The target is ketosteroid isomerase from Pseudonocardiaceae: MTDTATRSAVGIVEDGYAAFLRGDIPALLALLDPQVSWTEAEGSAYAGTFVGHDALVQGVFLPLGEDWESFTPVPAEFFHCGGTVIAVGAFEGTHRSTGASMTSRFAHLFRLRDGRIVEFESINDTYTVRAAMT

The starting binder is a nanobody, numbered sequentially along its chain: QVQLQESGGGLVQAGGSLRLSCAASGTTAKILLMGWYRQAPGKEREFVATITNGGRTKYADSVKGRFTISRDNAKNTVYLQMNSLKPEDTAVYYCAVRLETNLWDKYWGQGTQVTVSS

A model of the two together, with the target as the first chain:
Amino acid sequence: MTDTATRSAVGIVEDGYAAFLRGDIPALLALLDPQVSWTEAEGSAYAGTFVGHDALVQGVFLPLGEDWESFTPVPAEFFHCGGTVIAVGAFEGTHRSTGASMTSRFAHLFRLRDGRIVEFESINDTYTVRAAMT
Amino acid sequence: QVQLQESGGGLVQAGGSLRLSCAASGTTAKILLMGWYRQAPGKEREFVATITNGGRTKYADSVKGRFTISRDNAKNTVYLQMNSLKPEDTAVYYCAVRLETNLWDKYWGQGTQVTVSS
């Protein structure tokens, strides 16, 4: 049983990466506000702003599962100020159709309120990701 | 523990058709993705088709227009209708599923042989 009474903002974000790494969608969604605003970078094949859990699953998580044999965000550093967490790291992945592997640097912006992530934005090297897809 | 039971393979002449089935059991977790892969002798296993729990499909270029994937969510069963079969479609065909609790890893069936003769 997880002790949620004292979870820090960075701890919540770290739990999100852990859930994503396991591919545990219900566990990841439990950390996100029901009305979360999730923005993927404009150059991404998954570009857009997805509001709410269903939109996010249908627009980001399922397409990632469909397209990639593996897709792993690996955070290296966390910065926290004023309800905002920034995680800097790299995606690693291997594309299903092309067989190509890639590493793409990212900065992920998380805004938290009442112990839940209410906003997310991915800023990353979209060219490297797209190049692996073709 | 998820168990996958494939059926429908066999020997067929070029130009013919086969329908593969795969039933998943042993889990209460939602199956988000179901799909088919194939492996010819001496080659790596390759993607054939996938279908999401909402019905969105994707296909390898080599089978587009000839193969159709579908699923019955009530039976946790995925199907592959293979038409206009060619000798190069000869392979062991594997069912694969991905659960909502482990989206990145696949559970695999034991495979079913499809042999297309000229």
């Amino acid at each position: 049983m997880t002790d949620t009474a004292t979870r820090s903002a960075v701890g919540i974000v770290e739990d999100g990466y852990a859930a994503f790494l396991r591919g545990d969608i219900p566990a990841l969604l439990a950390l996100l506000d029901p009305q979360v605003s999730w923005t993927e970078a404009e150059g991404s094949a998954y570009a857009g702003t997805f509001v709410g859990h269903d939109a996010l699953v249908q627009g980001v998580f399922l397409p990632l599962g469909e397209d990639w044999e593996s897709f792993t965000p690996v955070p290296a550093e966390f910065f926290h100020c004023g309800g905002t967490v920034i995680a800097v790291g790299a995606f690693e992945g291997t594309h299903r159709s092309t067989g190509a592997s890639m590493t793409s640097r990212f900065a992920h912006l998380f805004r938290l309120r009442d112990g839940r992530i209410v906003e997310f934005e991915s800023i990353n090297d979209t060219y490297t990701v797209r190049a692996a897809m073709t | 523990q998820v168990q996958l039971q494939e059926s429908g393979g066999g020997l067929v002449q070029a130009g013919g058709s086969l329908r593969l089935s795969c039933a998943a059991s042993g889990t209460t977790a939602k199956i988000l993705l179901m799909g088919w892969y194939r492996q010819a002798p001496g080659k790596e296993r390759e993607f054939v088709a996938t279908i999401t729990n909402g019905g969105r499909t994707k296909y390898a270029d080599s089978v587009k227009g000839r193969f159709t994937i579908s699923r019955d969510n009530a039976k946790n069963t995925v199907y592959l209708q293979m038409n206009s079969l060619k000798p190069e479609d000869t392979a062991v065909y594997y069912c694969a599923v991905r659960l909502e609790t482990n989206l990145w890893d696949k559970y695999w069936g034991q495979g079913t042989q499809v042999t297309v003769s000229s």

All structures and binding effects described here are computed, not measured.

The first trial applies Lys58Val/Lys106Arg to the starting binder, the initial template. Lys58 in CDR2 rests against target Glu66 and pairs with Asp67, while Lys106 in CDR3 pairs with Glu69. The mutations are predicted to make the binder far less potent. Val58 holds no steady contact, and Arg106 lies against the target's similarly charged Arg96. Exchanging salt bridges for possible repulsion may explain the loss.

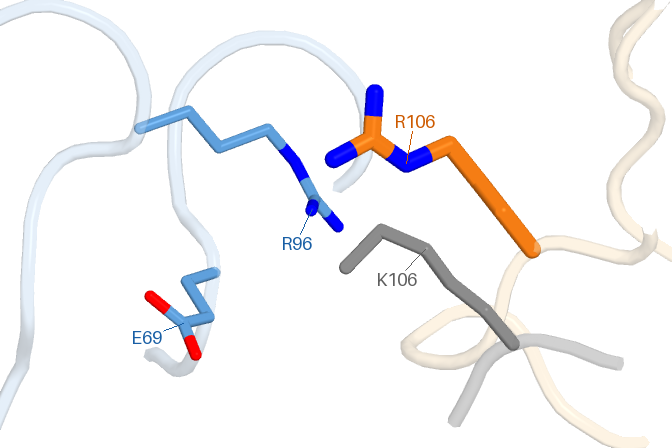
Lys106Arg near target Glu69 and Arg96, with the old side chain gray, the new one orange and target residues blue. Dashes in these pictures mark polar contacts in a single prediction; only those that persist from model to model count as bonds in the text.

Leu103Asn/Trp104Arg alters neighboring CDR3 residues. Leu103 packs against target Gly23, Ile25 and Phe61, with a backbone hydrogen bond to Gly23. Trp104 contacts Phe20, Gly23 and Leu64 and hydrogen-bonds to the Phe20 backbone. Relative to the template, the computed interaction is much weaker. No reliable binding pose emerges, probably because polar side chains suit this hydrophobic patch poorly.

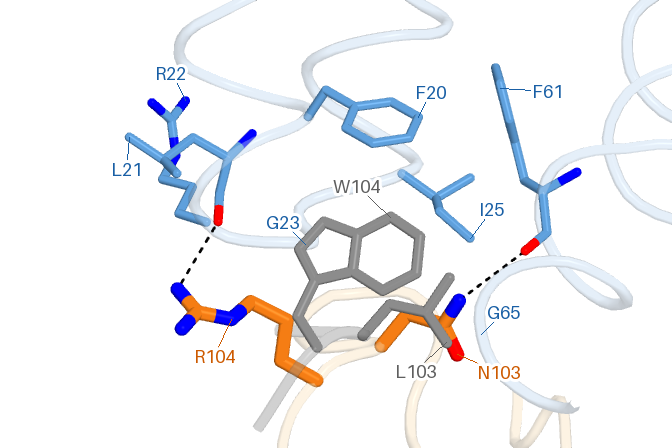
Leu103Asn/Trp104Arg with target Phe20, Gly23, Ile25 and Phe61.

Lys58Arg/Thr101Ser changes the lysine beside target Glu66 and Asp67 and a CDR3 threonine that grazes target residues 22 to 24. The variant is expected to bind about as tightly as the template, which is retained. Arg58 forms salt bridges with both acids, and Ser101 remains peripheral. Conserving charge at one site and polarity at the other apparently changes little.

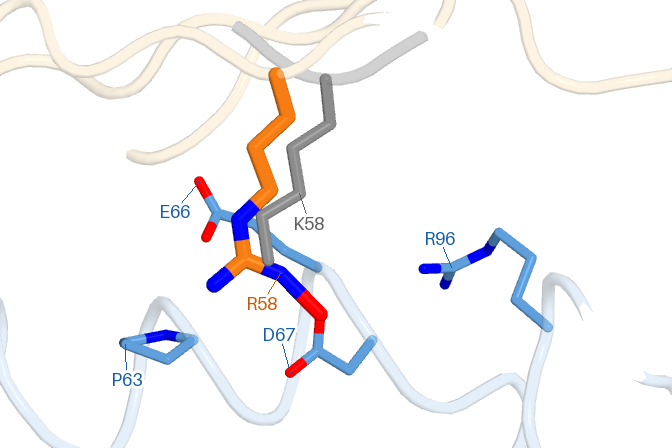
Lys58Arg near target Glu66 and Asp67.

Leu99Ile/Leu103Ser replaces a CDR3 leucine with no steady target contact and the leucine lying against target Ile25 and Phe61. The pair seems to diminish predicted affinity sharply. The binder cannot be placed with confidence. As in the Asn103 variant, loss of nonpolar packing at position 103 is a plausible cause, although neither trial isolates it.

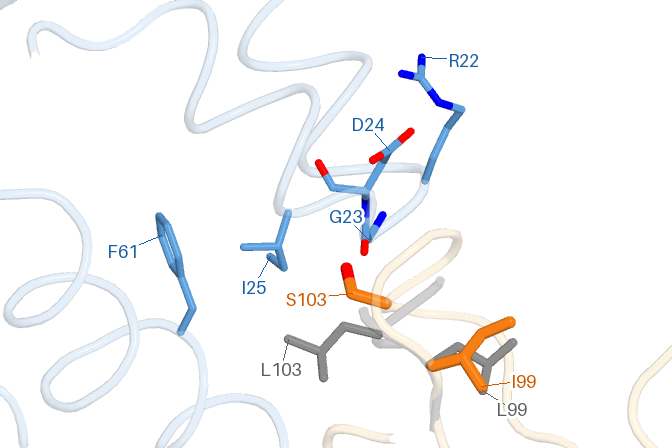
Leu99Ile/Leu103Ser laid onto the template's pose, near target Gly23, Ile25 and Phe61.

In Asn102Leu/Leu103Trp, both original residues make backbone hydrogen bonds to target Gly23, and Leu103 also covers Ile25 and Phe61. The variant is modelled to associate less readily than the template. Leu102 loses its hydrogen bond. Trp103 keeps its own but trades Phe61 for Leu62 and Gly65, while binder Trp104 stops packing against Gly23. The indole may be too bulky here, despite being hydrophobic.

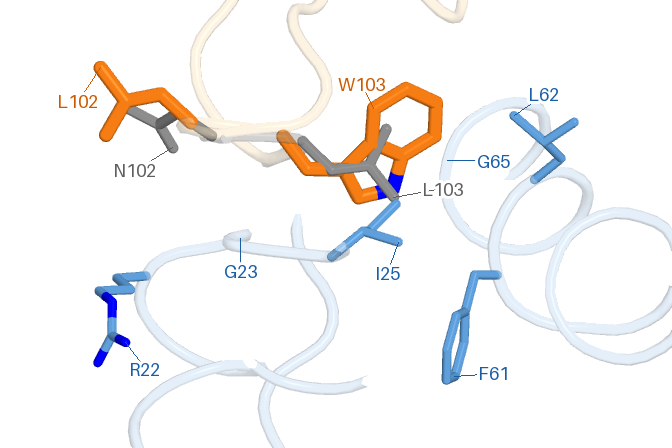
Asn102Leu/Leu103Trp with target Gly23, Ile25, Phe61 and Leu62.

The binder is next altered by Leu32Phe/Leu99Trp. Leu32 in CDR1 touches target Leu62, whereas Leu99 has no stable partner. The predicted grip on the target is loosened. Phe32 still meets Leu62, and Trp99 finds no partner, so the larger rings reach nothing new. Elsewhere, binder Tyr37 and Thr101 gain contacts with target Arg96 and Pro26, respectively, leaving the decline unexplained.

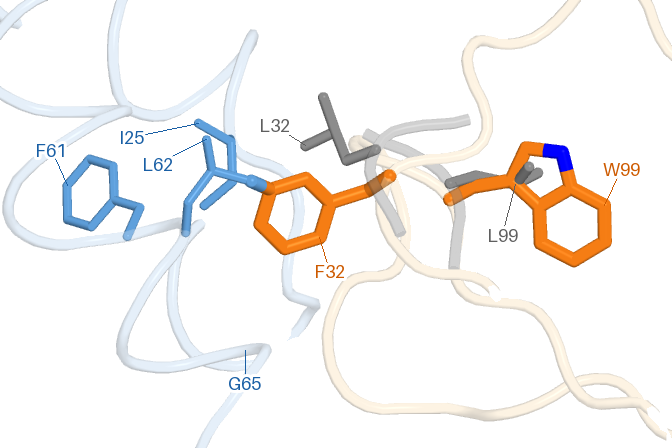
Leu32Phe/Leu99Trp with target Ile25, Phe61 and Leu62.

Arg56Leu/Glu100Tyr removes two charges. Arg56 in CDR2 forms a salt bridge with target Glu66, and Glu100 in CDR3 lies against Pro26 and bonds backbone to backbone with Ile25. The mutations are expected to render the binder less potent than the template. Leu56 disengages, but binder Arg98 takes up a bridge to Glu66. Tyr100 keeps the backbone bond and adds packing against Ile25 and Val57. These contacts offer no clear reason for the loss.

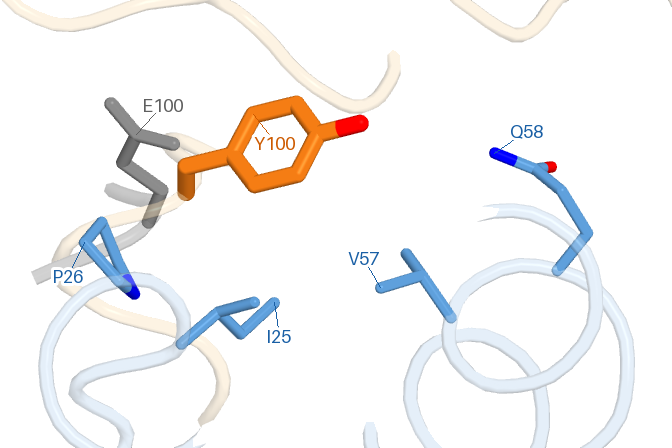
Glu100Tyr with target Ile25, Pro26 and Val57.

Arg56Ile/Leu103Ile replaces the same Glu66-bound arginine and the leucine on target Gly23, Ile25 and Phe61. The computed interaction becomes stronger, and this variant becomes the template. Ile56 packs against target Gln58, and Ile103 preserves the leucine's contacts. Binder Leu32 now reaches Ile25, framework Tyr37 hydrogen-bonds to Glu66, and Thr52 in CDR2 hydrogen-bonds to Gln58. The gain may reflect better seating of the whole interface, for which the Arg56 salt bridge is evidently dispensable.

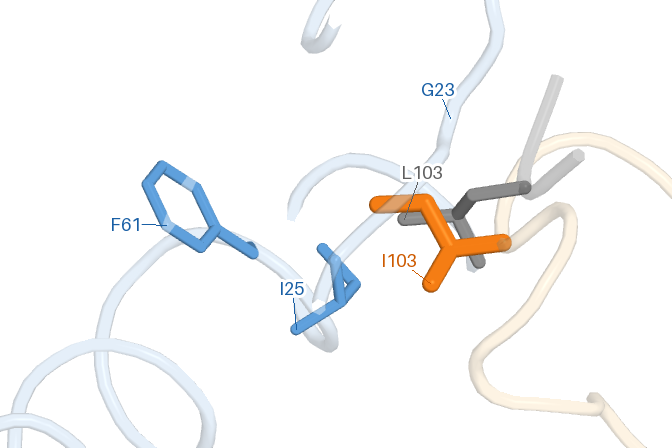
Leu103Ile with target Gly23, Ile25 and Phe61.

Thr101Ser/Lys106Arg revisits two mutations in this new background, where Thr101 still skims target residues 22 to 24 and Lys106 now pairs with Glu66. By prediction, the variant may well bind more tightly than the template, and both mutations are carried forward. Ser101 stays marginal, Arg106 keeps the Glu66 bridge despite nearby target Arg96, and binder Ile103 gains Leu62, although hydrogen bonds to Gln58 disappear. Arg106 had no acidic partner in the first trial, which suggests that its value depends on its surroundings.

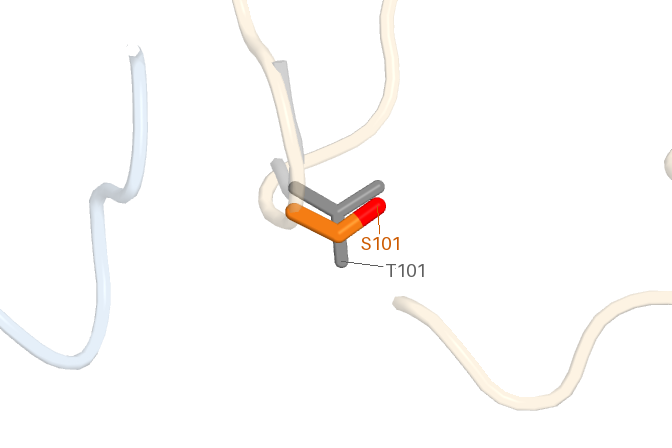
Thr101Ser, with no target residue close enough to be drawn.

Ile31Val/Lys58Arg/Leu99Thr changes Ile31 in CDR1 and Leu99, both without steady target contacts, and Lys58, which now only brushes target Pro63. The combination appears to reduce modelled affinity. Val31 and Thr99 remain unengaged. Arg58 gains a salt bridge to Asp67, and hydrogen bonds to Gln58 return, but binder Leu32 leaves Ile25 and binder Leu33 leaves Leu62. The lost CDR1 packing may outweigh the polar gains.

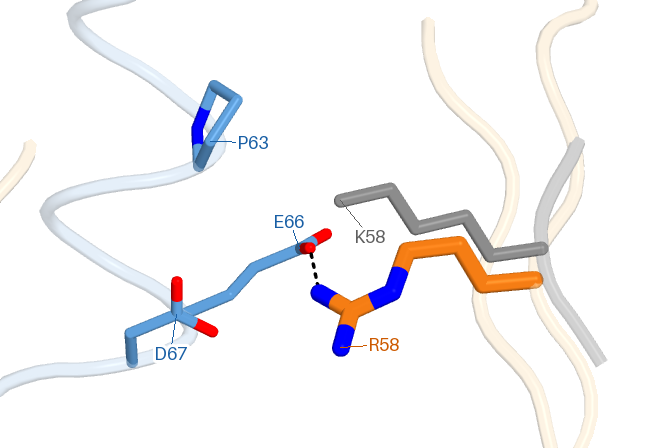
Lys58Arg near target Pro63, Glu66 and Asp67.

In Asn53Asp/Lys58Arg/Arg98Thr, CDR2 residues Asn53 and Lys58 start with only glancing contacts, to target Gln58 and Pro63. Arg98 in CDR3 packs against Gly65, hydrogen-bonds to its backbone and pairs with Glu66, close to target Arg96. The variant is predicted to associate less readily than the template. Asp53 and Thr98 make no lasting contact, while Arg58 pairs with Glu66. Binder Trp104 gains contacts with Leu21 and Phe71, but Leu32 loses Ile25 and Ile103 loses Leu62. A shift away from this hydrophobic surface may contribute.

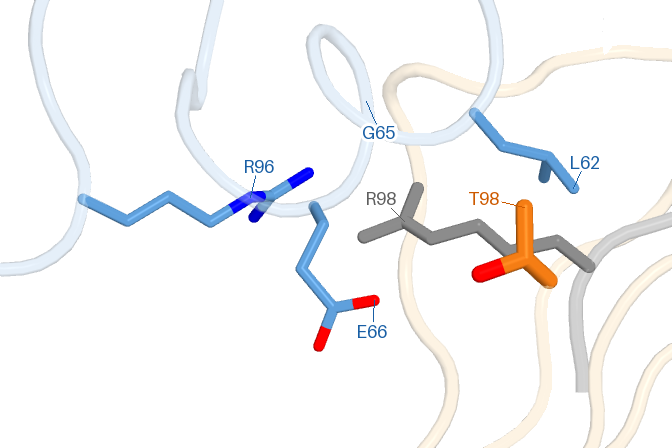
Arg98Thr with target Gly65, Glu66 and Arg96.

The template is then altered by Thr52Ile/Arg98Lys. Thr52 sits against target Gln58 and Leu62, and Arg98 engages Gly65 and Glu66. The computed grip is greatly loosened. Lys98 preserves the hydrogen bond and salt bridge, whereas Ile52 retains only Gln58. Binder Leu32 and Ile103 again lose Ile25 and Leu62, respectively. A larger residue may fit poorly at position 52, but the two mutations are not tested separately.

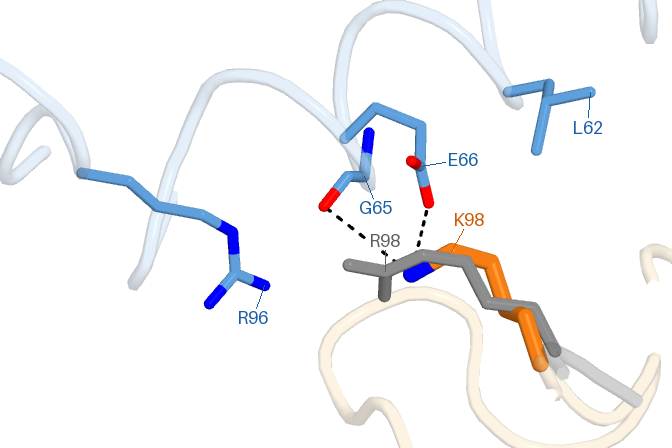
Arg98Lys with target Leu62, Gly65 and Glu66.

Leu33Asp/Ser101Arg places charges at a CDR1 leucine that packs against target Leu62 and Glu66 and at the serine bordering target residues 22 to 24. The binder is predicted to become far less potent. Arg101 reaches Asp24, but Asp33 loses the leucine's contacts, and binder Leu32, Tyr37 and Thr52 also give up contacts. A carboxylate is probably ill suited to a site between a nonpolar side chain and another acid.

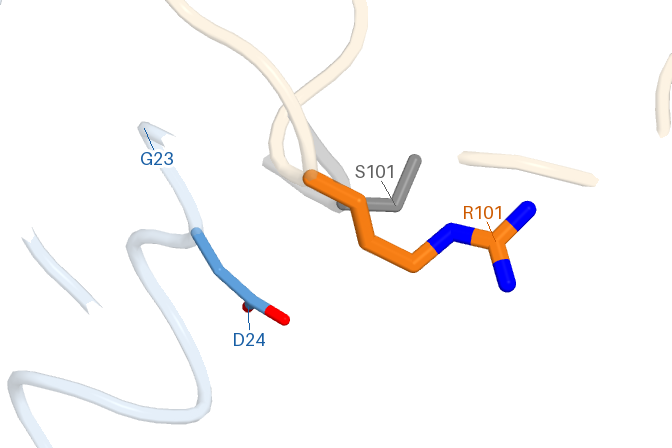
Ser101Arg with target Gly23 and Asp24.

Ala29Tyr/Ile103Val/Asp105Ala changes Ala29 in CDR1 and Asp105 in CDR3, neither in steady contact, together with Ile103, which touches target Gly23, Ile25, Phe61 and Leu62. The modelled interaction is stronger, and the variant becomes the template. Tyr29 and Ala105 remain unengaged. Val103 keeps the backbone bond and packs against only Gly23 and Ile25, while binder Thr52 regains its hydrogen bond to Gln58. That bond may help, but the contacts do not show which mutation is responsible.

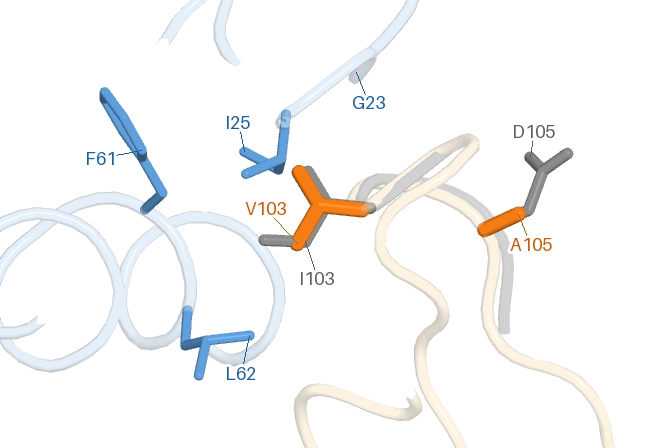
Ile103Val/Asp105Ala with target Gly23, Ile25, Phe61 and Leu62.

Ile56Asn/Arg106Trp replaces an isoleucine now just touching target Gln58 and the arginine paired with Glu66. The variant is expected to bind far less tightly than the template. Asn56 hydrogen-bonds to Gln58, but Trp106 merely grazes Gly65 and Arg96. Binder Tyr37 and Arg98 also lose their bonds to Glu66, which pairs with Lys58 instead. Disruption of the polar network around Glu66 is the likely cost.

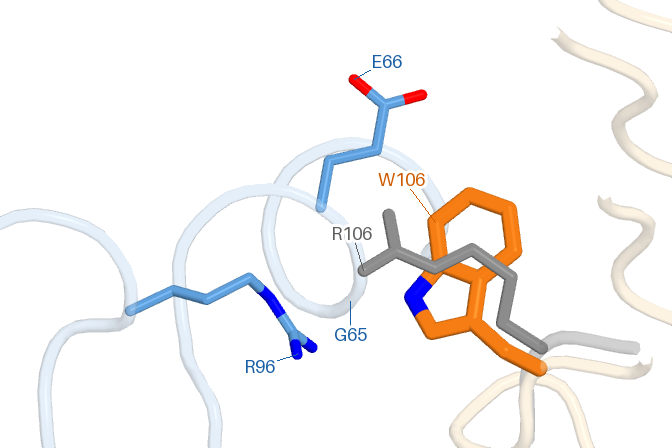
Arg106Trp near target Gly65, Glu66 and Arg96.

Gly54Gln/Arg98His changes a CDR2 glycine at the edge of target Gln58 and the arginine bound to Gly65 and Glu66. The pair seems to leave predicted affinity roughly intact, and the template is kept. His98 makes only faint contact, while Gln54 packs against Gln58 and hydrogen-bonds to target Asp54. Binder Thr50 replaces Tyr37 at Glu66, and Asn53 bonds to Gln58. These gains may offset the lost Arg98 contacts, which appear replaceable.

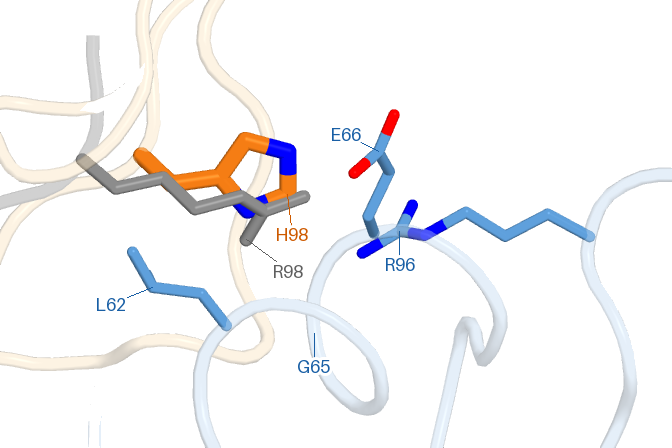
Arg98His with target Gly65, Glu66 and Arg96.

Ser101Lys/Asn102Ser/Trp104Gly alters two residues that skim target Arg22 and Gly23, along with Trp104, which hydrogen-bonds to the Phe20 backbone and contacts Phe20, Gly23, Phe61, Leu64 and Gly65. The variant is computed to associate much less readily than the template. It yields no dependable pose. Removal of the indole is the most plausible cause, consistent with the Arg104 variant, although both carry other mutations.

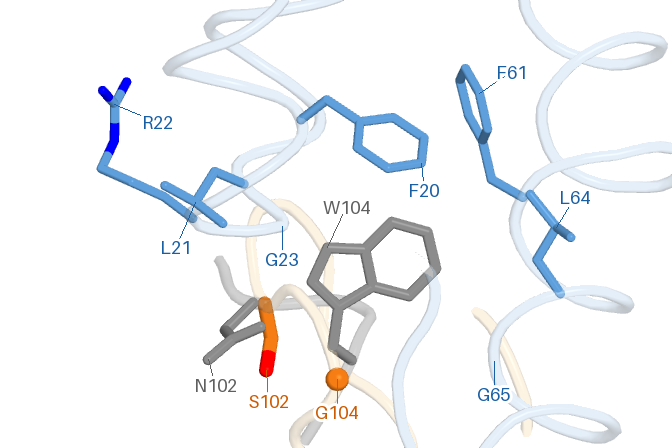
Ser101Lys/Asn102Ser/Trp104Gly laid onto the template's pose, showing positions 102 and 104 near target Phe20, Gly23, Phe61 and Leu64.

The best design overall carries Ala29Tyr/Arg56Ile/Thr101Ser/Leu103Val/Asp105Ala/Lys106Arg. It has a confidently modelled interface and is predicted to bind far better than the starting nanobody.

Its sequence is: QVQLQESGGGLVQAGGSLRLSCAASGTTYKILLMGWYRQAPGKEREFVATITNGGITKYADSVKGRFTISRDNAKNTVYLQMNSLKPEDTAVYYCAVRLESNVWARYWGQGTQVTVSS

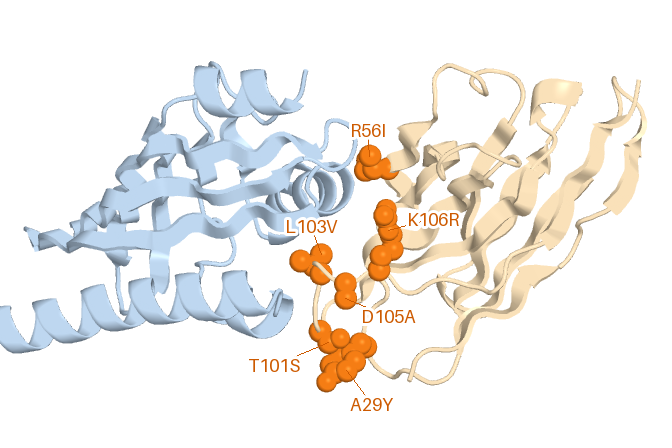
The final complex, with the target pale blue, the binder pale orange and side chains that differ from the start as orange spheres.

Against this target, the predictions favor a CDR3 anchored on the hydrophobic patch around target Phe20, Ile25, Phe61 and Leu64. This calls for tryptophan at binder position 104 and a compact aliphatic residue, such as valine or isoleucine, at 103, with the backbones of 100 and 103 bonded to target Ile25 and Gly23. Binder leucines 32 and 33 cover target Leu62, and the small, polar Thr52 suits Gln58. Target Glu66 is best met by hydrogen-bond donors and positive charge, supplied by binder Tyr37, Arg106 and the more replaceable Arg98.

The predictions disfavor variants with polar or bulky residues at binder position 103, loss of Trp104, an acid at 33, isoleucine at 52 or tryptophan at 106, though each was tried only alongside other mutations. They also caution against adding salt bridges at the expense of packing on target Ile25 and Leu62.